# Side chain by side chain: a minibinder for a DUF86 protein

The target is a DUF86 domain-containing protein from Bifidobacterium.

Target sequence: MNDDREGHGMGIVGERDMMHIVAIMRAMKDAQRFLGDMSLEEFHDDDKTQNAVAMAVARVGEHVKGLSRGFRESEPETEWKAIAGTRDWIVHDYDELDFGRLYHAVKRELPAVIDVLQPYIDSQKGIVVRDAAPFDVPMI

Starting minibinder sequence: MSEELKRIIEEAERVVREIEEEAERRGKNLPPSFFGLSLLVHSKSLPREEEKMREILERLKRIKARQAAQ

In silico complex, binder last:
Amino acid sequence: MNDDREGHGMGIVGERDMMHIVAIMRAMKDAQRFLGDMSLEEFHDDDKTQNAVAMAVARVGEHVKGLSRGFRESEPETEWKAIAGTRDWIVHDYDELDFGRLYHAVKRELPAVIDVLQPYIDSQKGIVVRDAAPFDVPMI
Amino acid sequence: MSEELKRIIEEAERVVREIEEEAERRGKNLPPSFFGLSLLVHSKSLPREEEKMREILERLKRIKARQAAQ
Repeated sequence: MNDDREGHGMGIVGERDMMHIVAIMRAMKDAQRFLGDMSLEEFHDDDKTQNAVAMAVARVGEHVKGLSRGFRESEPETEWKAIAGTRDWIVHDYDELDFGRLYHAVKRELPAVIDVLQPYIDSQKGIVVRDAAPFDVPMI
Repeated sequence: MSEELKRIIEEAERVVREIEEEAERRGKNLPPSFFGLSLLVHSKSLPREEEKMREILERLKRIKARQAAQ
């Protein structure tokens, strides 16, 4: 009677969920990389970085919307619905974003979600989350 | 917006601060259950739906309670 719902979350991930998980992880790592070691005061004065981080977090929310119900239920300690809502927050509230809140989310809150997803990345051999991928060509 | 909705939003903002301050005091990471909720609480475009804000507040209170039990 011990089936998948008992902690075999790693074995439930289909190709579509795995694609979203990779994209989520990449977006979270991008947000961290873009913010770097910048202080809160520096972040408040850097509208270019503000926009880059906001877009990365919106990407997280958009891909979370794509995760299956089964996957989200296998990781119940993560508020997937709320994370999906961050995309709507960024898109619809962009002129009034609380960048101090965004800063703290990236610095203090994202690490726990990264920890939840990292095992899925590690178990999919040949799929690597890269900080400086070969596709890091000059972007427009 | 109703006065009750305003009160619920203000309470949610306060609970978010309390969770953050306690994690800071203890040197502990914020749990994955916190991400997303804090951003939604502080959204200027947050829906004027009292029931949804009550659900968010209740989830935050559970996080606070678990934090206190650590």

All structures and binding outcomes here are computational predictions, and none has been measured.

## 1. p.Gly36Phe

Binder Gly36 sits in a loop, just grazing target Ala82, Ile83, Thr86 and Glu109. Is p.Gly36Phe predicted to improve on the parent sequence, meaning the best design so far?

No, it is a step backward, and the starting design stays. The candidate has no reliably modelled position on the target, so a lack of room for the ring is only a guess.

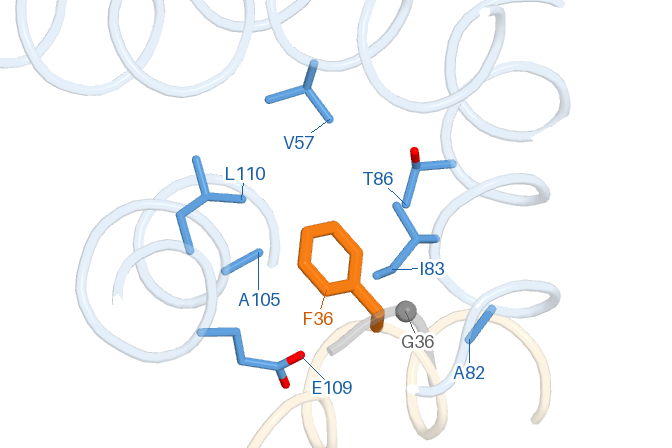
The p.Gly36Phe site, with the old residue gray, the new one orange and target residues, including Ala82, Ile83, Thr86 and Glu109, blue. Each close-up shows one of several predicted models, with close polar atoms joined by dashes; only those that persist from model to model count as bonds in the text.

## 2. p.His42Phe

In the binder's second helix, His42 rests against target Arg101 and hydrogen-bonds to it. Is p.His42Phe predicted to bind the target worse than the parent sequence?

No, it does better and is carried forward. Phe42 still lies against Arg101, whose flat charged group may suit an aromatic face even without a hydrogen bond. Elsewhere, binder Asn29 reaches target Pro111 and binder Leu30 gains a backbone hydrogen bond with target Arg108, which may also help.

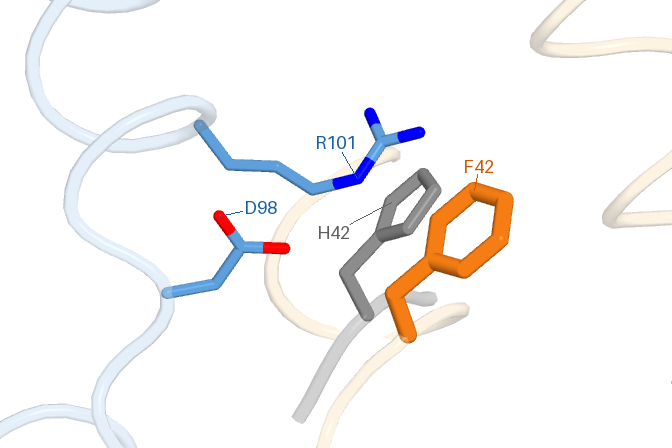
The p.His42Phe replacement beside target Asp98 and Arg101.

## 3. p.Leu40Val

Leu40, in the same binder helix, touches target Ala82. What does p.Leu40Val do to predicted recognition of the target?

Recognition looks essentially the same, so the parent sequence keeps leucine. Valine also reaches Ala82, suggesting that a shorter hydrophobic side chain is enough here.

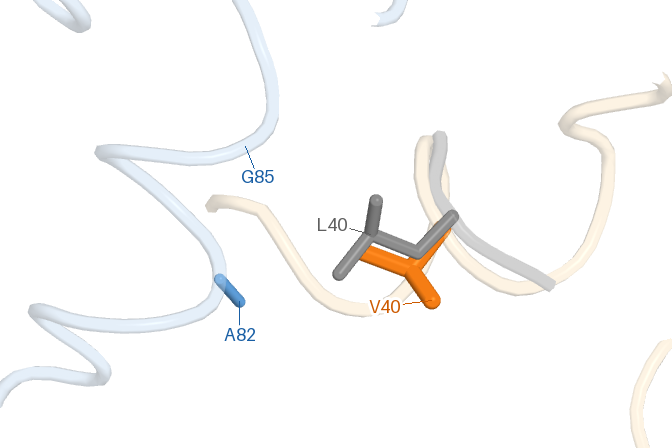
The p.Leu40Val replacement with target Ala82 and Gly85.

## 4. p.Ser45Lys

Binder loop residue Ser45 hydrogen-bonds to the backbone of target His92, and to target Asp93 through both its own backbone and its side chain. Is p.Ser45Lys expected to bind worse than the parent sequence?

No, it's better, and it becomes the new parent sequence. Lys45 keeps the backbone bond and lies along target Asp93 and Glu96, where its positive charge plausibly complements the acids.

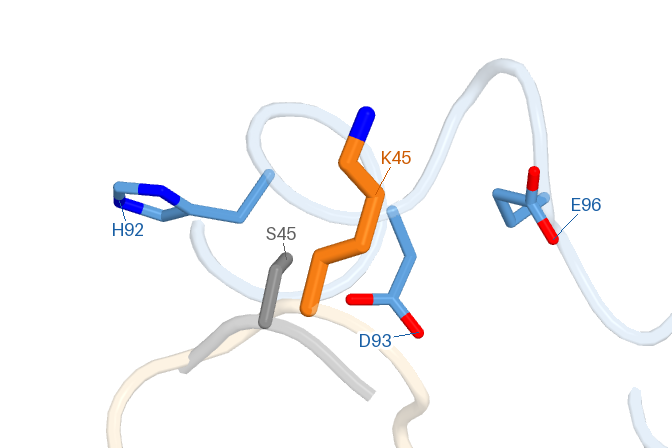
The p.Ser45Lys replacement near target His92, Asp93 and Glu96.

## 5. p.Leu46Asn

Next in the binder's loop, Leu46 contacts target Asp88 and His92, while its backbone bonds to target Asp93. Does p.Leu46Asn make a stronger or a weaker predicted binder than the parent sequence?

A far weaker one, and it is dropped. Asn46 only skims target Trp89, and distant contacts disappear too, including binder Leu30's backbone bond with target Arg108. Leucine's nonpolar bulk may help seat the loop in a way that a small polar amide cannot.

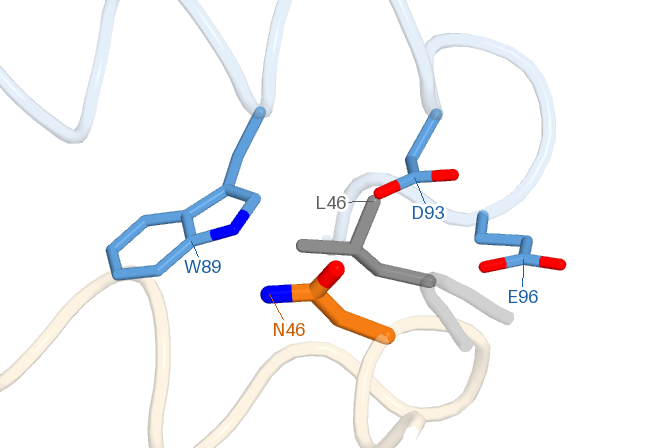
The p.Leu46Asn replacement with target Trp89, Asp93 and Glu96, the old binder superimposed on the new pose.

## 6. p.Ser38Met

Ser38, in the binder's second helix, hydrogen-bonds to target Glu109. Is p.Ser38Met computed to be an improvement on the parent sequence?

No, it is a large step backward, so serine stays. Met38 presses against target Arg101 and Glu109 without that bond, and binder Glu20 loses its salt bridge to Arg101. A long, greasy side chain probably disrupts this polar cluster.

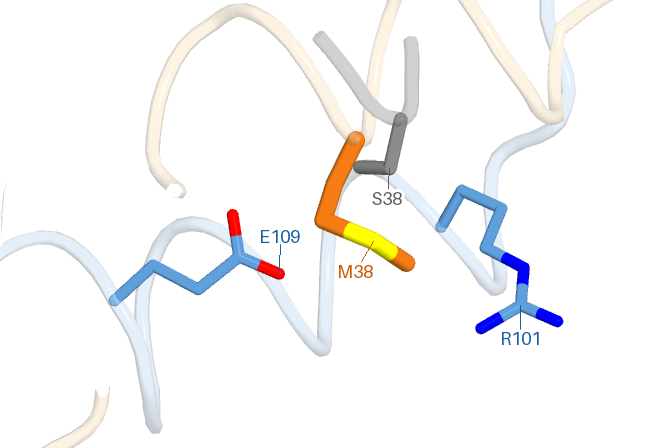
The p.Ser38Met replacement with target Arg101 and Glu109.

## 7. p.Phe35Leu

Binder loop residue Phe35 nestles among target Ile83, Ala105, Glu109, Leu110 and Val113. Is p.Phe35Leu predicted to be worse at binding the target than the parent sequence?

Yes, much worse, and it is set aside. Leu35 reaches only Ile83 and Glu109, and the binder loses backbone bonds to target Glu77 and Asp93. Leucine is hydrophobic but apparently too small to fill this pocket.

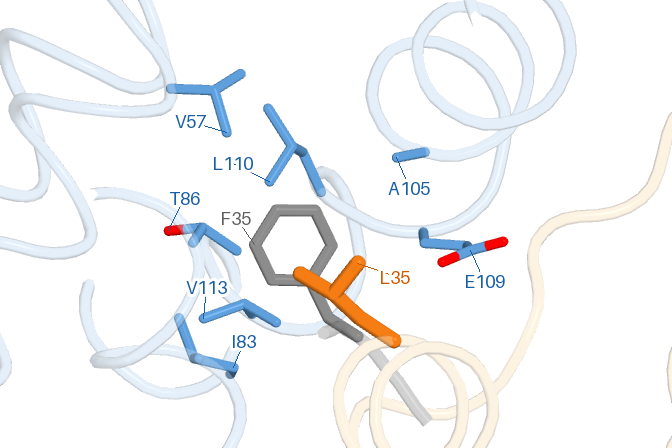
The p.Phe35Leu replacement among target Ile83, Ala105, Glu109, Leu110 and Val113.

## 8. p.Glu20Trp

In the binder's first helix, Glu20 forms a salt bridge with target Arg101, touches target His104 and sits near the like charge of target Glu109. How does p.Glu20Trp affect modelled recognition?

Recognition suffers badly, leaving the parent sequence unchanged. Trp20 leans on Arg101 and His104, with both the salt bridge and the charge conflict gone. Its large ring system may be too bulky for the helix to settle well.

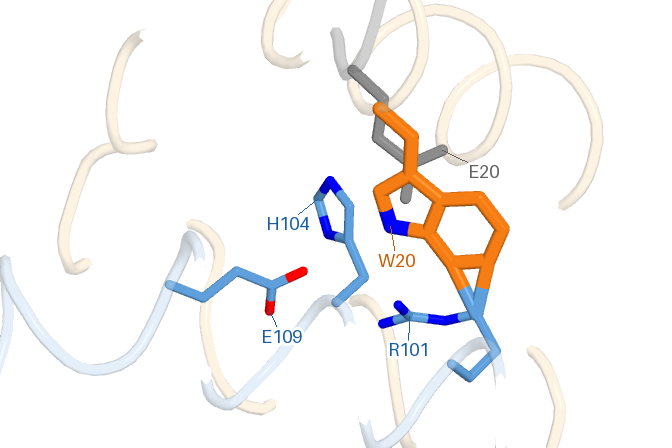
The p.Glu20Trp replacement beside target Arg101, His104 and Glu109.

## 9. p.Glu20Ala

Binder Glu20 therefore still pairs with target Arg101, next to target His104 and Glu109. Is p.Glu20Ala expected to bind worse than the parent sequence?

No, it's better, and alanine is carried forward. Ala20 touches His104 and hydrogen-bonds to it through the backbone. A close approach and relief from repulsion by Glu109 seem to outweigh the lost salt bridge. Among other shifts, binder Lys45 loses contact with target Glu96.

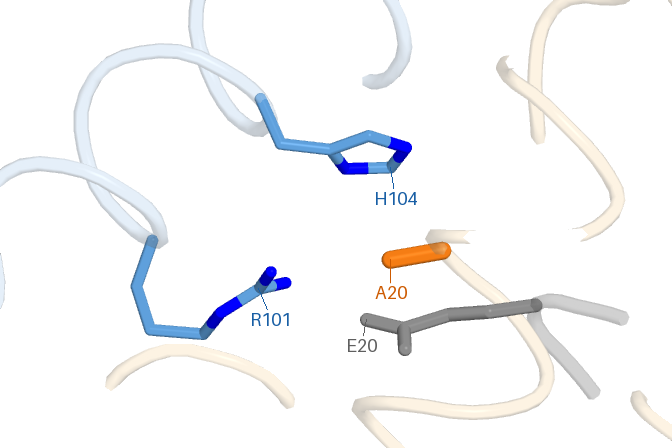
The p.Glu20Ala replacement beside target Arg101 and His104.

## 10. p.Lys45Ser

Binder Lys45 now rests against target His92 and Asp93, with a backbone bond to the latter. Is p.Lys45Ser, which restores the starting residue, a stronger or a weaker predicted binder than the parent sequence?

A stronger one, and it becomes the parent sequence. Ser45 keeps the backbone bond and adds a side-chain bond to Asp93. Since the opposite replacement was favored in candidate 4, the preference may depend on the rest of the binder, or may reflect uncertainty in the predictions.

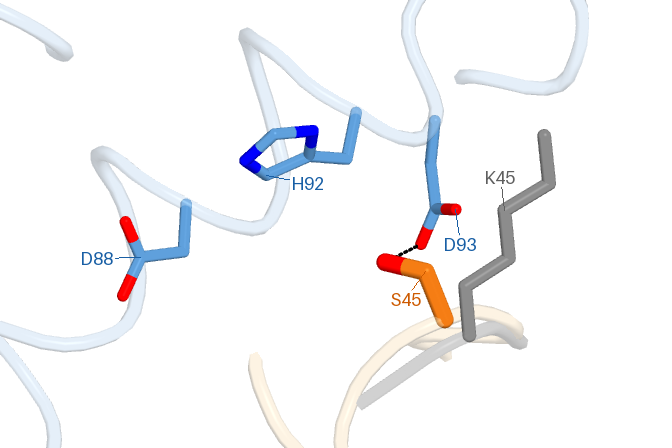
The p.Lys45Ser replacement near target Asp88, His92 and Asp93.

## 11. p.Asn29Ser

Binder loop residue Asn29 lies against target Pro111. Is p.Asn29Ser predicted to improve on the parent sequence?

No, they are roughly equal, and asparagine stays. Ser29 has no consistent partner, and binder Leu30 trades its backbone bond with target Arg108 for simple packing. The Pro111 contact looks dispensable, though gains elsewhere may offset its loss.

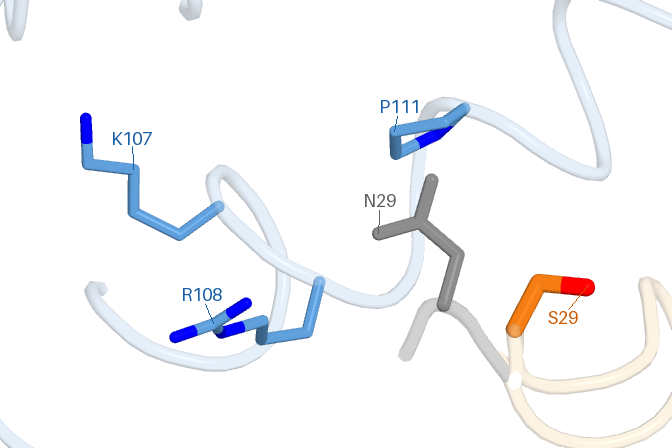
The p.Asn29Ser replacement with target Lys107, Arg108 and Pro111.

## 12. p.Leu46Phe

In the current parent sequence, binder Leu46 touches target Asp88. Is p.Leu46Phe computed to be worse at binding the target?

Yes, it is worse, and it is not kept. Phe46 contacts target Ala82 and Gly85 instead, while binder Ser33 loses its backbone bond with target Glu77. The ring may nudge the binder out of place, which suggests that shape matters here as well as hydrophobicity.

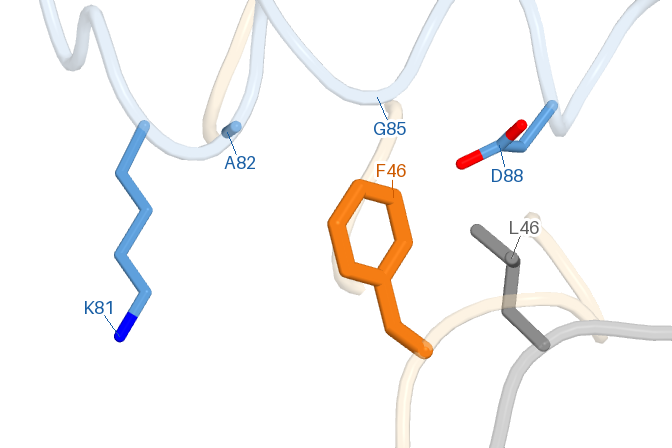
The p.Leu46Phe replacement with target Lys81, Ala82, Gly85 and Asp88.

## 13. p.Gly36Tyr

Binder Gly36 makes only glancing contact with target Ala82, Ile83 and Thr86. What effect does p.Gly36Tyr have on predicted recognition?

Recognition suffers greatly, so glycine remains. No dependable bound arrangement emerges, leaving no contacts to interpret. As with phenylalanine, the ring may simply not fit.

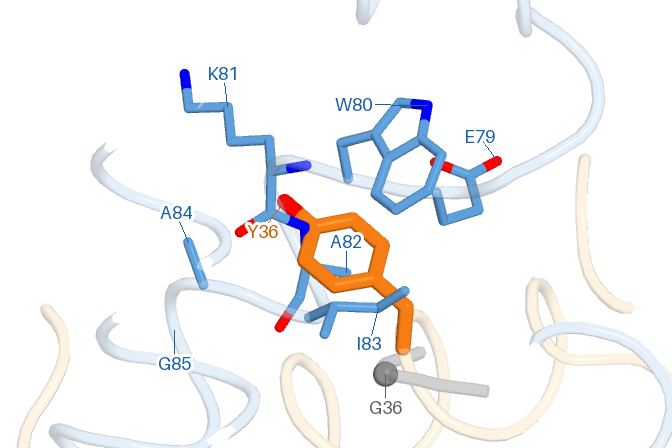
The p.Gly36Tyr candidate superimposed on the earlier design's pose, with target residues Glu79 through Gly85.

## 14. p.Pro32Ala

Binder loop residue Pro32 sits against target Thr78, Ala112 and Val116. Is p.Pro32Ala expected to bind worse than the parent sequence?

Yes, worse, and proline stays. Ala32 keeps Thr78 and Ala112 but touches target Val113 in place of Val116. Proline's ring probably covers this patch better while also stiffening the loop.

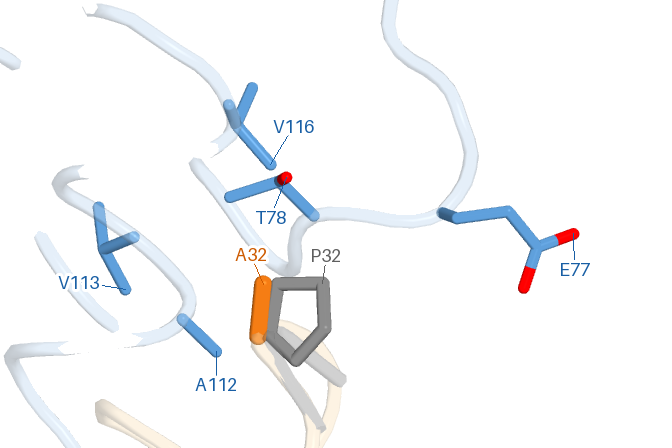
The p.Pro32Ala replacement near target Thr78, Ala112, Val113 and Val116.

## 15. p.Leu39Phe

From the binder's second helix, Leu39 tucks between target Thr86, Trp89, Arg101 and Ala105. Which describes p.Leu39Phe in the predictions: stronger than the parent sequence, or weaker?

Weaker, so leucine is retained. Phe39 loses the Arg101 contact, and neighboring binder Ser38 loses its hydrogen bond to target Glu109. The wider, stiffer side chain seems to disturb how the helix sits.

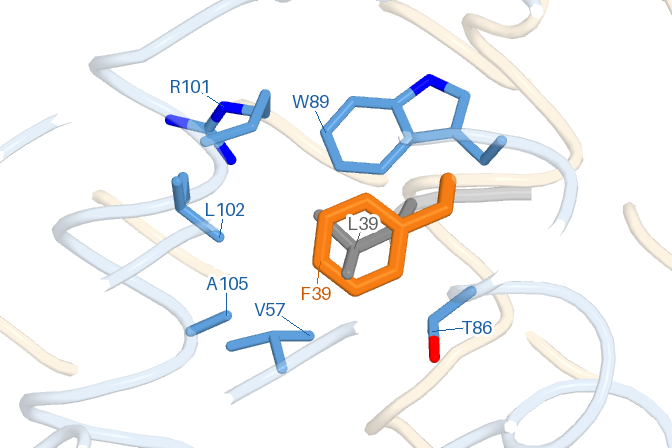
The p.Leu39Phe replacement among target Thr86, Trp89, Arg101 and Ala105.

## 16. p.Leu37Phe

Leu37, in the same binder helix, contacts target Glu79 and Ala82. Is p.Leu37Phe a predicted improvement on the parent sequence?

No, it is a big step backward and is dropped. Phe37 touches the same target residues, although binder Ser43 slips off target Trp89. The contacts don't explain so large a decline.

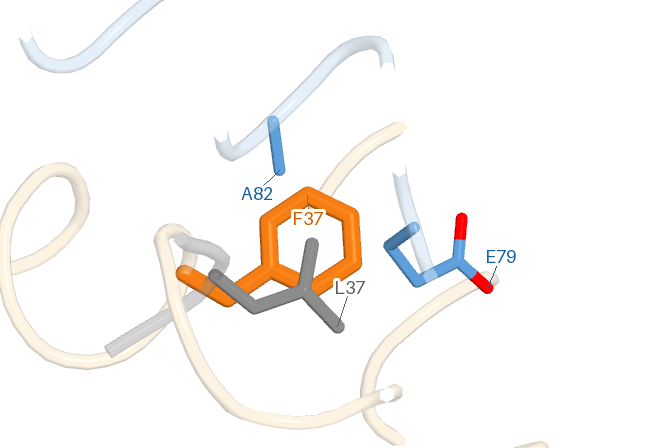
The p.Leu37Phe replacement beside target Glu79 and Ala82.

## 17. p.Lys44Arg

Binder loop residue Lys44 hydrogen-bonds to target Asp93 through its backbone. Is p.Lys44Arg modelled as worse at binding the target than the parent sequence?

Yes, far worse, and lysine stays. Arg44 preserves both the positive charge and the backbone bond, so the contacts offer no clear reason.

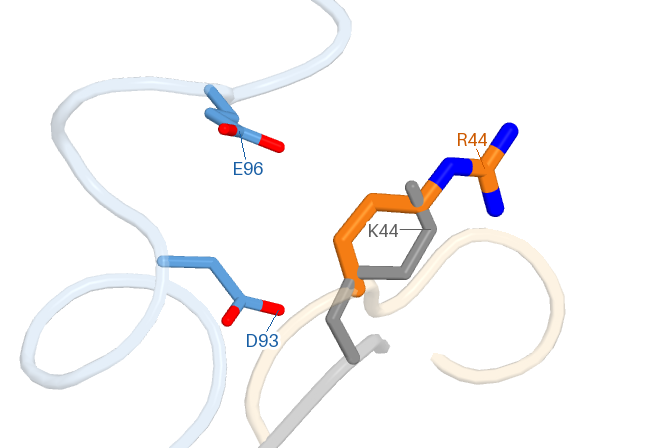
The p.Lys44Arg replacement near target Asp93 and Glu96.

## 18. p.Gly36Trp

Binder Gly36 still lightly brushes target Ala82, Ile83 and Thr86. How does p.Gly36Trp change computed recognition of the target?

Recognition suffers severely, and the parent sequence stands. This candidate cannot be placed on the target with confidence either. The site may be too tight for a ring, or the loop may need a backbone shape that glycine adopts most easily.

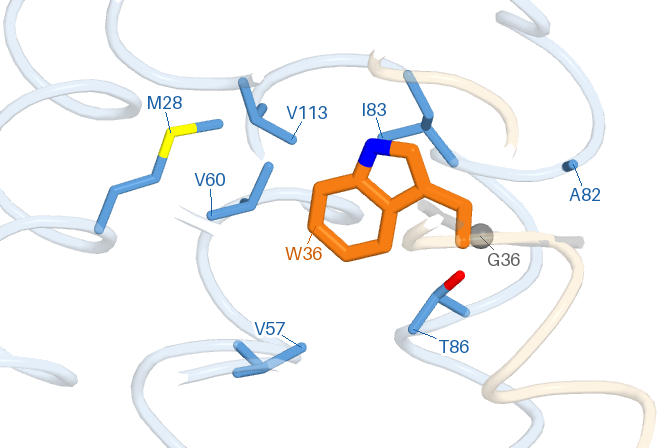
The p.Gly36Trp site with target residues including Val57, Ala82, Ile83 and Thr86.

## 19. p.Ala20Ile

Binder Ala20 touches target His104 and bonds to it through the backbone. Is p.Ala20Ile predicted to bind worse than the parent sequence?

Yes, worse, so alanine stays. Ile20 still touches His104 but loses the hydrogen bond, and binder Leu30 loses its backbone bond with target Arg108. The branched side chain may hold the helix away, consistent with the result for tryptophan.

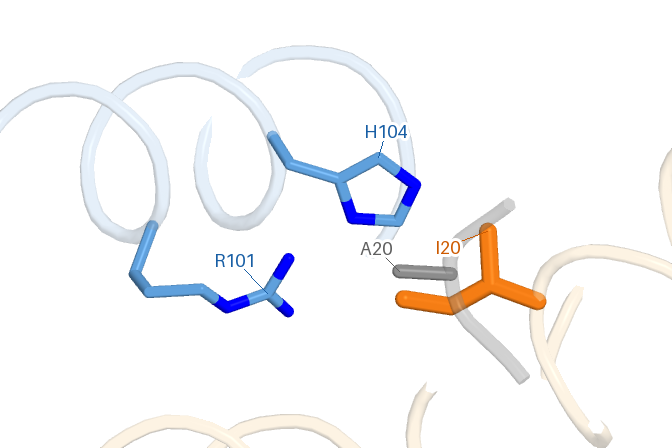
The p.Ala20Ile replacement beside target Arg101 and His104.

## What this target wants from a binder

The best design overall is candidate 10, which is predicted to bind far better than the start and has a confidently modelled interface. It carries p.Glu20Ala and p.His42Phe, with position 45 back at serine.

Final sequence: MSEELKRIIEEAERVVREIAEEAERRGKNLPPSFFGLSLLVFSKSLPREEEKMREILERLKRIKARQAAQ

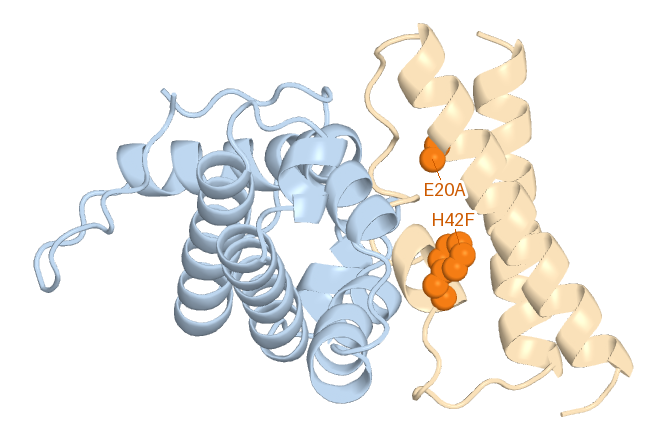
The whole final complex, with the target pale blue, the binder pale orange and the side chains that differ from the start, Ala20 and Phe42, as orange spheres.

The predictions favor a closely fitted hydrophobic center. Binder Phe35 fills the pocket around target Ile83, Leu110 and Val113, binder Pro32 covers the adjoining patch, and leucines at binder positions 37, 39 and 46 each outperform phenylalanine. An aromatic ring does suit binder position 42, against target Arg101, while binder position 20 does best with a small alanine beside target His104.

They also favor keeping the polar anchors: binder Ser38 bonded to target Glu109, and the binder's loop from Ser43 to Ser45 bonded to target Asp93. There is more freedom at binder positions 29 and 40, which accept serine and valine respectively, and at 45, where neither serine nor lysine wins consistently.

In the binder, the predictions argue against aromatic rings in place of Gly36, bulk at 20, methionine at 38, asparagine at 46 and trimming Pro32 or Phe35. They also disfavor arginine at 44, a reminder that even a conservative replacement with similar contacts can carry a large predicted cost.